# Reshaping a nanobody for a DUF4258 domain-containing protein

The target is a DUF4258 domain-containing protein from Candidatus Methanoperedens nitroreducens: MDFDCSQHAEMKLKERKISKSEAEDIIKNPESVFLDIETGNLVAVGERKSRPGHRLIIVYSSGERIKLITVIDTSRMEIIKMREKRGRWVRIK

The starting design is a nanobody: QVQLQESGGGLVQAGGSLRLSCAASGSIDSSDVLGWYRQAPGKQREFVAISTTDDTYYAGSVKGRFTISRDNAKNTVYLQMNSLEPEDTAVYYCNVKKDYYMYWGQGTQVTVSA

Structures and binding outcomes alike are computed predictions, not measurements. Residues are numbered sequentially along each chain.

## I50H + Y57L + K97V

The starting design is the current lead. In its CDR2, Ile50 packs on the target's Leu35 and Tyr57 on Val90; in CDR3, Lys97 packs on Leu42 and Ile92. Is the variant with all three swaps a poorer binder than the current lead?

Result: Yes, a poorer binder is predicted, and the lead stays. The model settles on no trustworthy pose, so new contacts can't be read. One possible reason is that valine is too short to cover what Lys97 covered.

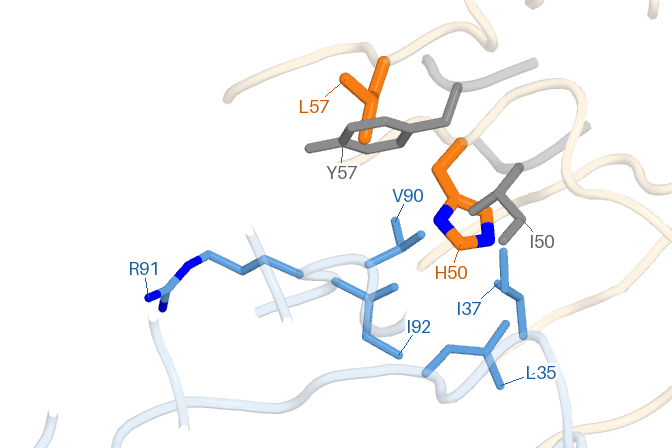
Close-up of I50H and Y57L, with old side chains gray, new ones orange, and target residues Leu35, Ile37, Val90, Arg91 and Ile92 blue. Here and below, any dashes link polar atoms that lie close in one sampled model; only those that persist from model to model count as bonds in the text.

## Y57I + K97N + Y101W

Tyr57 and Lys97 come up again, now joined by CDR3's Tyr101, which packs on the target's Ile66. Thinking about isoleucine, asparagine and tryptophan at these places: worth it?

Result: Probably not; binding is predicted to fall, and the lead is unchanged. Without a reliable pose, the contacts don't show which swap hurts. Asparagine, like valine before it, is shorter than lysine, which may cost contact at position 97.

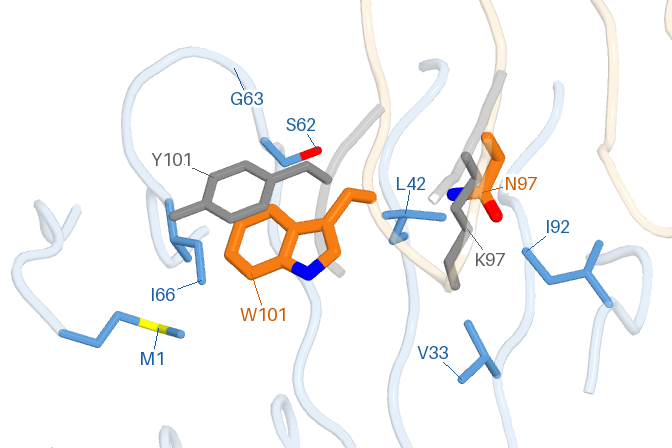
Close-up of Y101W and K97N, with target residues Met1, Val33, Leu42, Ser62, Gly63, Ile66 and Ile92.

## Y57G + K97S + Y101R

The same three binder positions now take glycine, serine and arginine. At stake are the contacts with Val90, with Leu42 and Ile92, and with Ile66. How should this variant be ranked against the current lead?

Result: Below it, by prediction; the lead stands. The placement is again too uncertain to describe. Glycine has no side chain and serine only a tiny one, so lost packing is a fair inference, though the blame can't be divided.

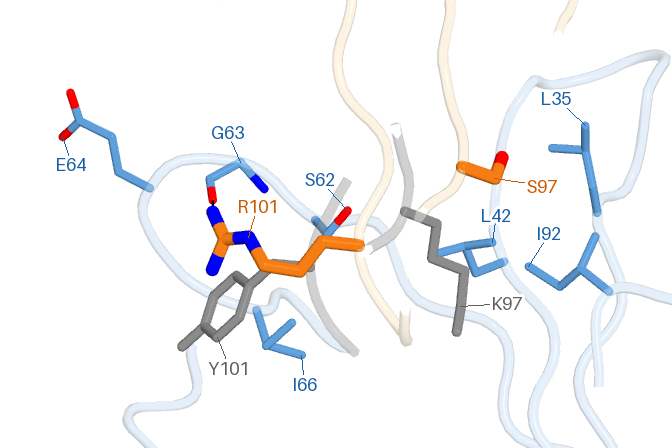
Close-up of Y101R and K97S, with target residues Leu35, Leu42, Ser62, Gly63, Glu64, Ile66 and Ile92.

## V33F + Y101W

Val33 sits in the binder's CDR1 and packs on the target's Ile92. Tyr101, in CDR3, packs on Ile66. Both give way to larger aromatic side chains. Does this make the association less stable?

Result: Yes, it is predicted to become less stable, so neither swap is kept. No dependable pose shows where the new rings go. The added bulk may simply not fit, at one position or both.

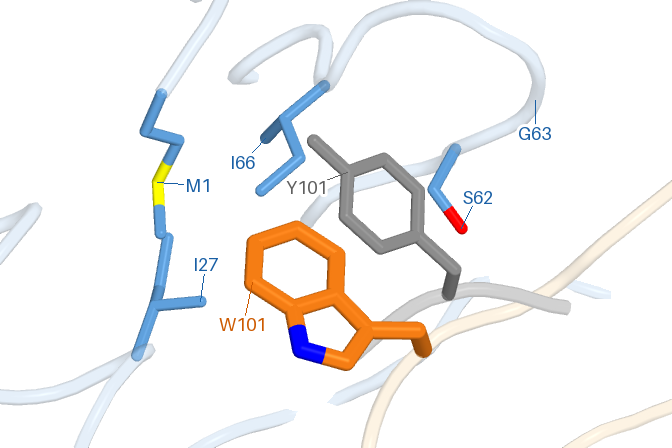
Close-up of Y101W, with target residues Met1, Ile27, Ser62, Gly63 and Ile66.

## T52F + Y100L + Y101L

CDR2's Thr52 packs on the target's Ile92. In CDR3, Tyr100 covers Met1, Ile27, Lys28 and Ile66, while Tyr101 packs on Ile66. Is a variant with phenylalanine and two leucines here a poorer binder than the current lead?

Result: No, an equivalent binder is predicted, and the lead is retained. Phe52 still packs on Ile92. Leu100 moves to Pro30, Val33 and Lys93, with a backbone hydrogen bond to Tyr60; Leu101 only grazes Leu42, Ser62 and Ile66.

The neighbors shift too. Binder Tyr37 gains Gly40, Ile50 gains Ile37, Lys97 trades Ile92 for Leu35, and Met102 loses Leu35. Perhaps the nonpolar leucine at 100 offsets its lost contacts by finding other greasy surface.

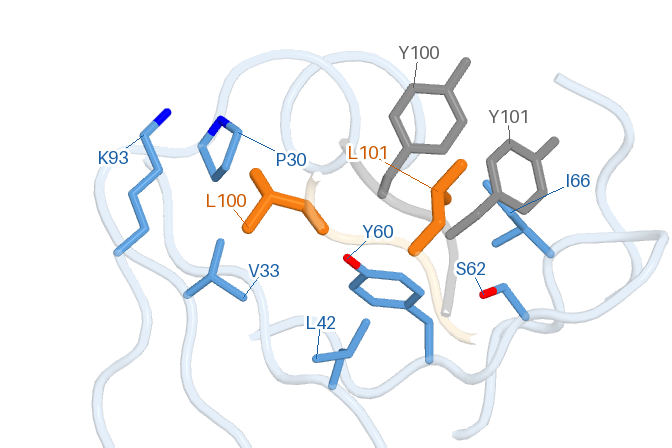
Close-up of Y100L and Y101L, with target residues Pro30, Val33, Leu42, Tyr60, Ser62, Ile66 and Lys93.

## V33Y + Y100I

Here Val33, against the target's Ile92, becomes a tyrosine, while Tyr100, against Met1, Ile27, Lys28 and Ile66, becomes an isoleucine. Thinking about this exchange: worth it?

Result: Probably not; a large fall in binding is predicted, and the lead holds. The modelled pose is not firm enough to give contacts. Isoleucine lacks tyrosine's broad ring, a plausible loss at 100, but the bulk added at 33 may matter as well.

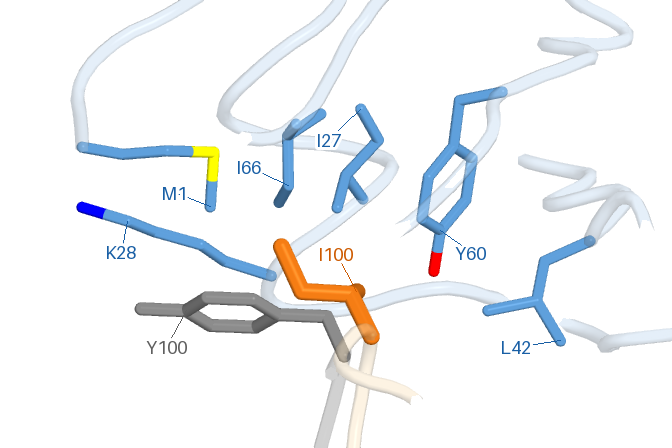
Close-up of Y100I, the variant laid onto the earlier design's pose, with target residues Met1, Ile27, Lys28, Leu42, Tyr60 and Ile66.

## I50F + T52E + Y100V

Two CDR2 residues change, Ile50 (on the target's Leu35) and Thr52 (on Ile92), together with CDR3's Tyr100 and its four-residue patch. How should this variant be ranked against the current lead?

Result: Far below it, by prediction, so the lead is unchanged. Once more the model commits to no clear arrangement. Valine is much smaller than tyrosine and glutamate brings charge toward a nonpolar residue; either could contribute.

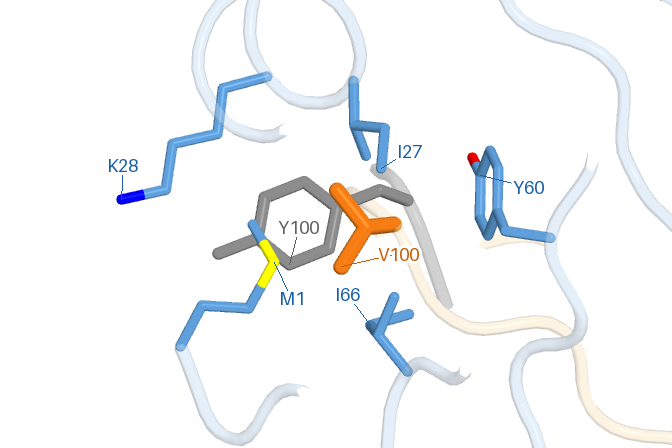
Close-up of Y100V, with target residues Met1, Ile27, Lys28, Tyr60 and Ile66.

## Y100F + Y101F + M102Y

Three neighbors in CDR3 change. Tyr100 and Tyr101 lose only their hydroxyl groups. Met102, which packs on the target's Leu35 and Leu42 and makes a backbone hydrogen bond to Ser62, becomes tyrosine. Does the association become less stable?

Result: Yes, less stable by prediction, and none of the three is adopted. The pose is too doubtful to interpret. The larger, more polar tyrosine may suit position 102 poorly, but the lost hydroxyls can't be ruled out.

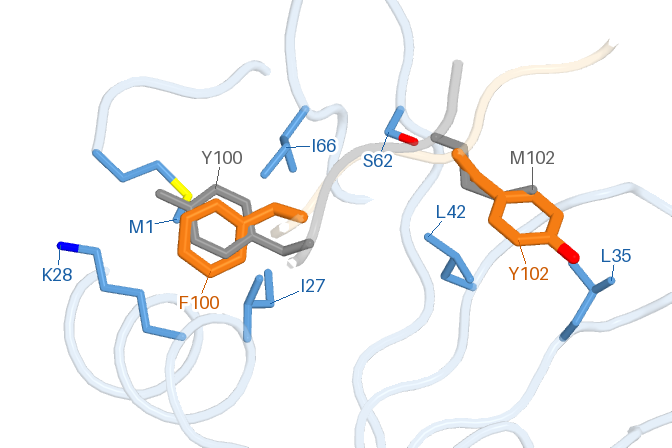
Close-up of Y100F and M102Y, with target residues Met1, Ile27, Lys28, Leu35, Leu42, Ser62 and Ile66.

## V33A + Y101M

Val33 shrinks to alanine beside the target's Ile92, and Tyr101 becomes a flexible methionine beside Ile66. Is this variant a poorer binder than the current lead?

Result: No, a better binder is predicted, and it becomes the new lead with both swaps. Ala33 keeps its contact with Ile92. Met101 packs on Ser62 as well as Ile66, while Ile50 loses Leu35. A slim side chain may suit position 33, though the pair was tested only together.

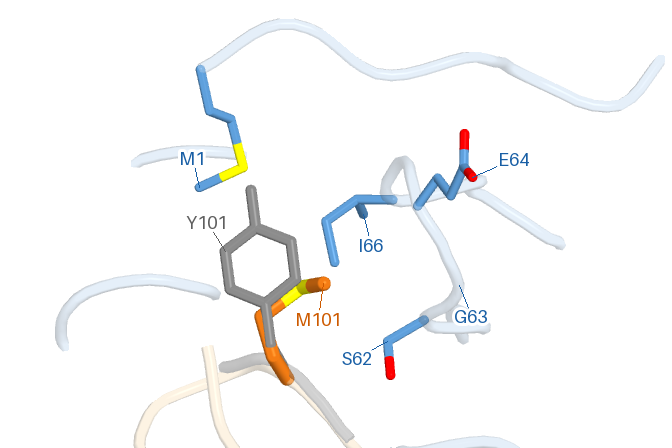
Close-up of Y101M, with target residues Met1, Ser62, Gly63, Glu64 and Ile66.

## Y57K + K97F + M102L

In this lead, CDR2's Tyr57 packs on the target's Val90, and CDR3's Lys97 packs on Leu42 and Ile92. Met102 offers a backbone hydrogen bond to Ser62. Thinking about lysine, phenylalanine and leucine in their places: worth it?

Result: Probably, yes. A gain in binding is predicted, and all three swaps are carried forward. Phe97 packs on Val33, Leu42, Ile92 and Lys93; Lys57 reaches Gly87 and Val90. Leu102 keeps the backbone bond, and Ile50 gains Val90. The broad, nonpolar ring at 97 is a likely contributor, but its share isn't isolated.

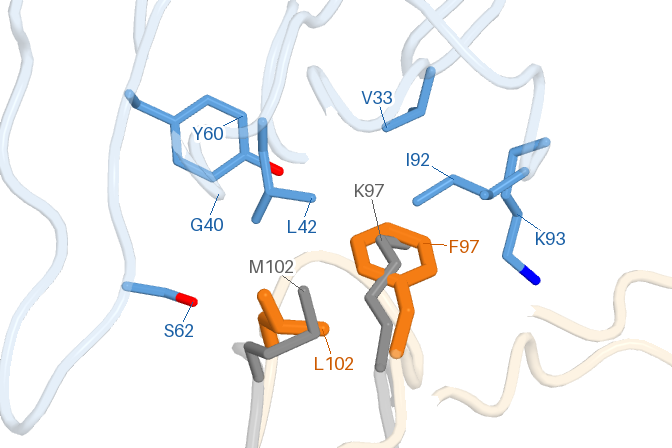
Close-up of K97F and M102L, with target residues Val33, Gly40, Leu42, Tyr60, Ser62, Ile92 and Lys93.

## Y100D + L102Y

In the current lead, Tyr100 packs on the target's Ile27, Lys28 and Ile66 and makes a backbone hydrogen bond to Tyr60. Leu102 has its backbone bond to Ser62. How should a variant with aspartate and tyrosine here be ranked?

Result: Far below the current lead, by prediction; the lead stays. Asp100 forms a salt bridge with Lys93 and packs on it and Pro30. Tyr102 packs on Leu42 and Ser62 but loses the backbone bond.

Phe47 and Ile50 gain Leu35, yet Phe97 loses Leu42, and Met101 loses Ser62 and Ile66. The likely reason is that one salt bridge doesn't repay the lost nonpolar packing.

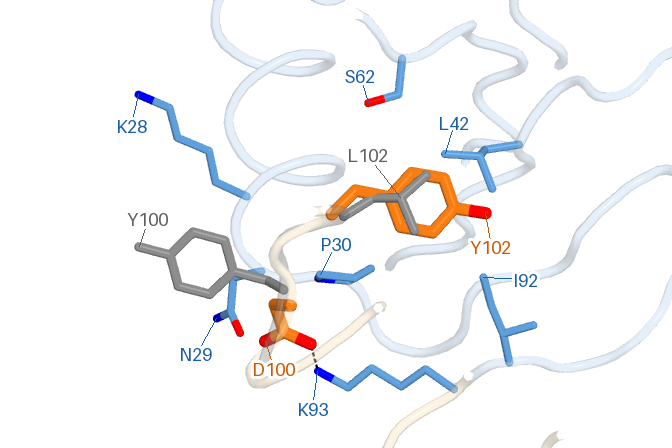
Close-up of Y100D and L102Y, the old binder laid onto the new pose, with target residues Lys28, Asn29, Pro30, Leu42, Ser62, Ile92 and Lys93.

## L34A + M101Y

Leu34, in CDR1, has no steady contact with the target. Met101 packs on Ser62 and Ile66. Does putting alanine at 34 and tyrosine back at 101 make the association less stable?

Result: No, it is predicted to become more stable, and both swaps join the lead. Ala34 still has no steady target contact. Tyr101 keeps Ser62 and Ile66, and its side chain adds a hydrogen bond to the backbone of Gly63. That polar bond may explain the gain, although L34A came along too.

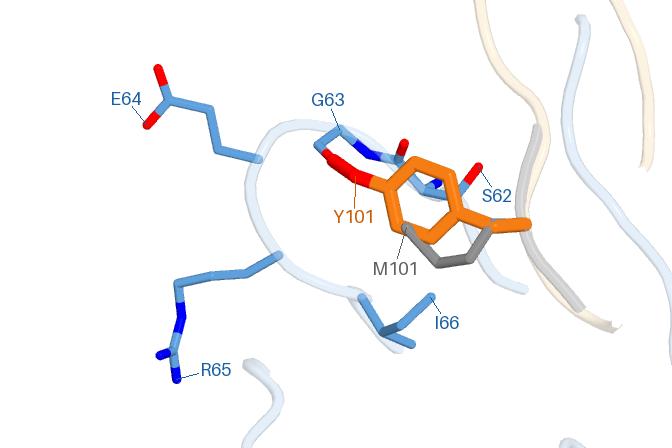
Close-up of M101Y, with target residues Ser62, Gly63, Glu64, Arg65 and Ile66.

## F97V + Y101F

Phe97 now spans the target's Val33, Leu42, Ile92 and Lys93. Tyr101 packs on Ser62 and Ile66 and bonds to the Gly63 backbone. Is a variant with valine and phenylalanine here a poorer binder than the current lead?

Result: Yes, a far poorer binder by prediction, and the lead is kept. Val97 holds only Leu42 and Ile92. Phe101 keeps its packing but not the hydrogen bond, and Thr52 loses Ile92. Less side chain at 97 and a missing hydroxyl at 101 are both plausible causes.

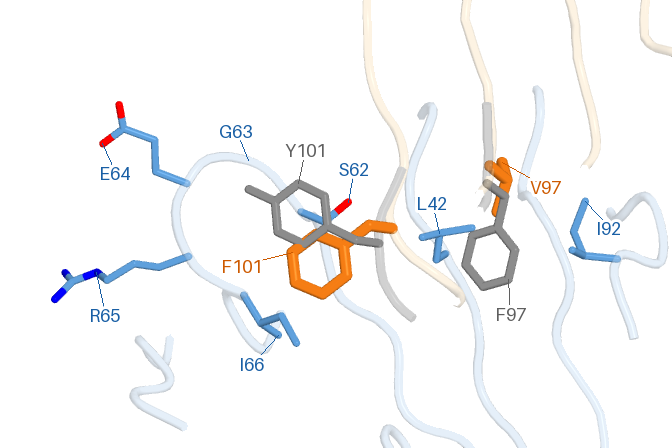
Close-up of Y101F and F97V, with target residues Leu42, Ser62, Gly63, Glu64, Arg65, Ile66 and Ile92.

## D99Y + Y100G + Y101A

CDR3's Asp99 lightly touches the target's Lys93. Next to it, Tyr100 packs on Met1, Ile27, Lys28 and Ile66 with a backbone bond to Tyr60, and Tyr101 has its packing and Gly63 bond. Thinking about tyrosine, glycine and alanine: worth it?

Result: Probably not; a fall in binding is predicted, and the lead remains. Tyr99 finds no steady contact. Gly100 keeps only the backbone bond, and Ala101 merely brushes Leu42 and Ser62. Losing two large side chains is the likely reason.

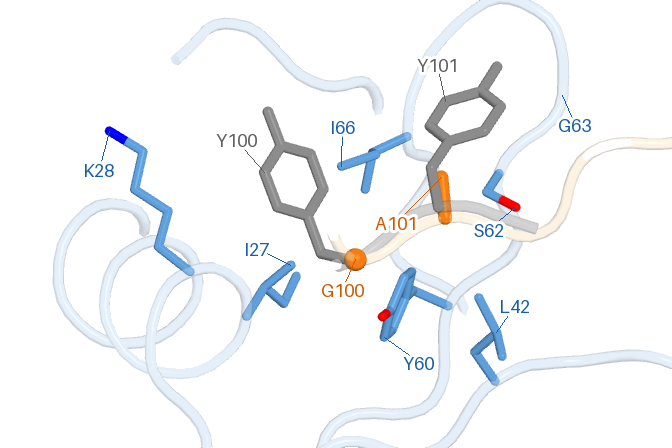
Close-up of Y100G and Y101A, with target residues Ile27, Lys28, Leu42, Tyr60, Ser62, Gly63 and Ile66.

## S31R + F97N

CDR1's Ser31 lightly touches the target's Ile92 and Lys93, while Phe97 packs on Val33, Leu42, Ile92 and Lys93. How should a variant with arginine and asparagine here be ranked against the current lead?

Result: Below it, by prediction, so neither swap is kept. Arg31 has only a faint contact with Ile92, and Asn97 packs on Ile92 alone. Asp99 gains a backbone hydrogen bond to Lys93. Small, polar asparagine probably replaces the phenylalanine ring poorly.

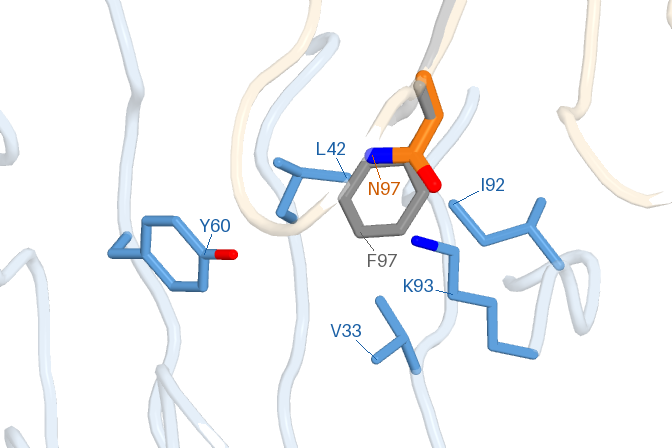
Close-up of F97N, with target residues Val33, Leu42, Tyr60, Ile92 and Lys93.

## S31E + L102M

Ser31 comes up again with its light touches on the target's Ile92 and Lys93, beside Leu102 and its backbone bond to Ser62. Does glutamate at 31 with methionine at 102 make the association less stable?

Result: No, stability is predicted to be about the same, and the lead is retained. Glu31 only skims Ile92. Met102 packs on Leu35 and Leu42 and keeps the backbone bond. Leucine and methionine are both nonpolar, which may be why the exchange costs little.

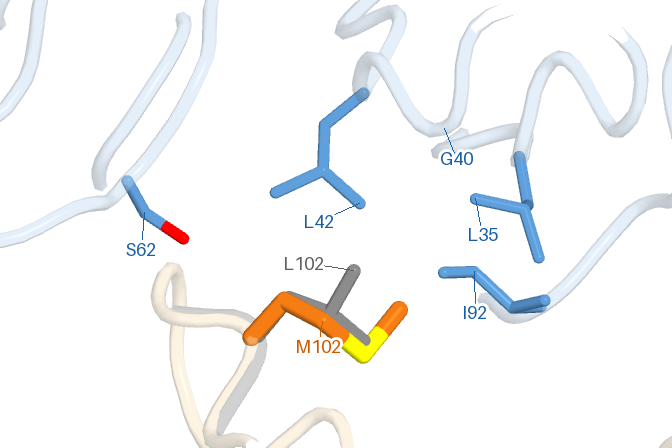
Close-up of L102M, with target residues Leu35, Gly40, Leu42, Ser62 and Ile92.

## The best design

The best design overall is the lead formed by L34A + M101Y. Relative to the start it carries V33A, L34A, Y57K, K97F and M102L, with tyrosine at 101 as at the outset. It is predicted to bind far better than the starting design: QVQLQESGGGLVQAGGSLRLSCAASGSIDSSDAAGWYRQAPGKQREFVAISTTDDTKYAGSVKGRFTISRDNAKNTVYLQMNSLEPEDTAVYYCNVFKDYYLYWGQGTQVTVSA

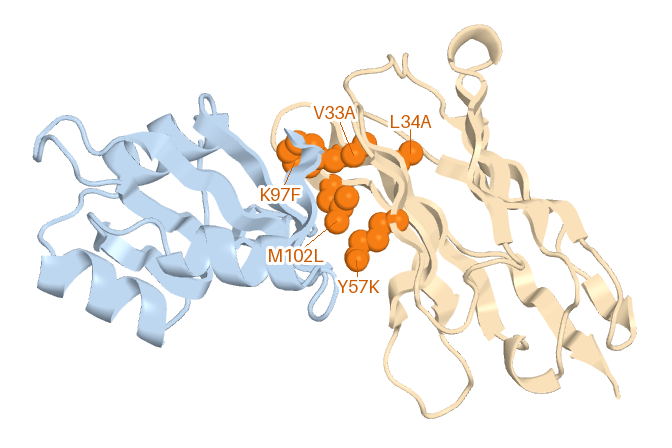
The whole final complex, with the target pale blue, the binder pale orange, and the side chains that differ from the start as orange spheres.

## What this target wants from a binder

The predictions favor a CDR3 that lays large side chains over the target's nonpolar surface. Position 97 wants phenylalanine, spanning Val33, Leu42, Ile92 and Lys93; valine, asparagine and serine appear only in weaker variants. Position 100 favors tyrosine. Leucine held level in one combination, but phenylalanine, isoleucine, valine, aspartate and glycine all came with losses.

At 101, tyrosine offers both packing and a side-chain hydrogen bond to the Gly63 backbone. Methionine served in an earlier lead, while tryptophan, arginine and alanine accompanied losses. Position 102 wants a nonpolar leucine or methionine with its backbone bond to Ser62; tyrosine there is best avoided.

Around this core, position 33 favors small alanine against Ile92 over phenylalanine or tyrosine. Lysine at 57 works beside Gly87 and Val90. Keeping Ile50 and Thr52 looks prudent, though phenylalanine at 52 was tolerated once.

Every variant joined several swaps, so these remain leanings at single positions, not proofs. The broadest caution is against trading wide nonpolar contact for a small side chain or a lone charge.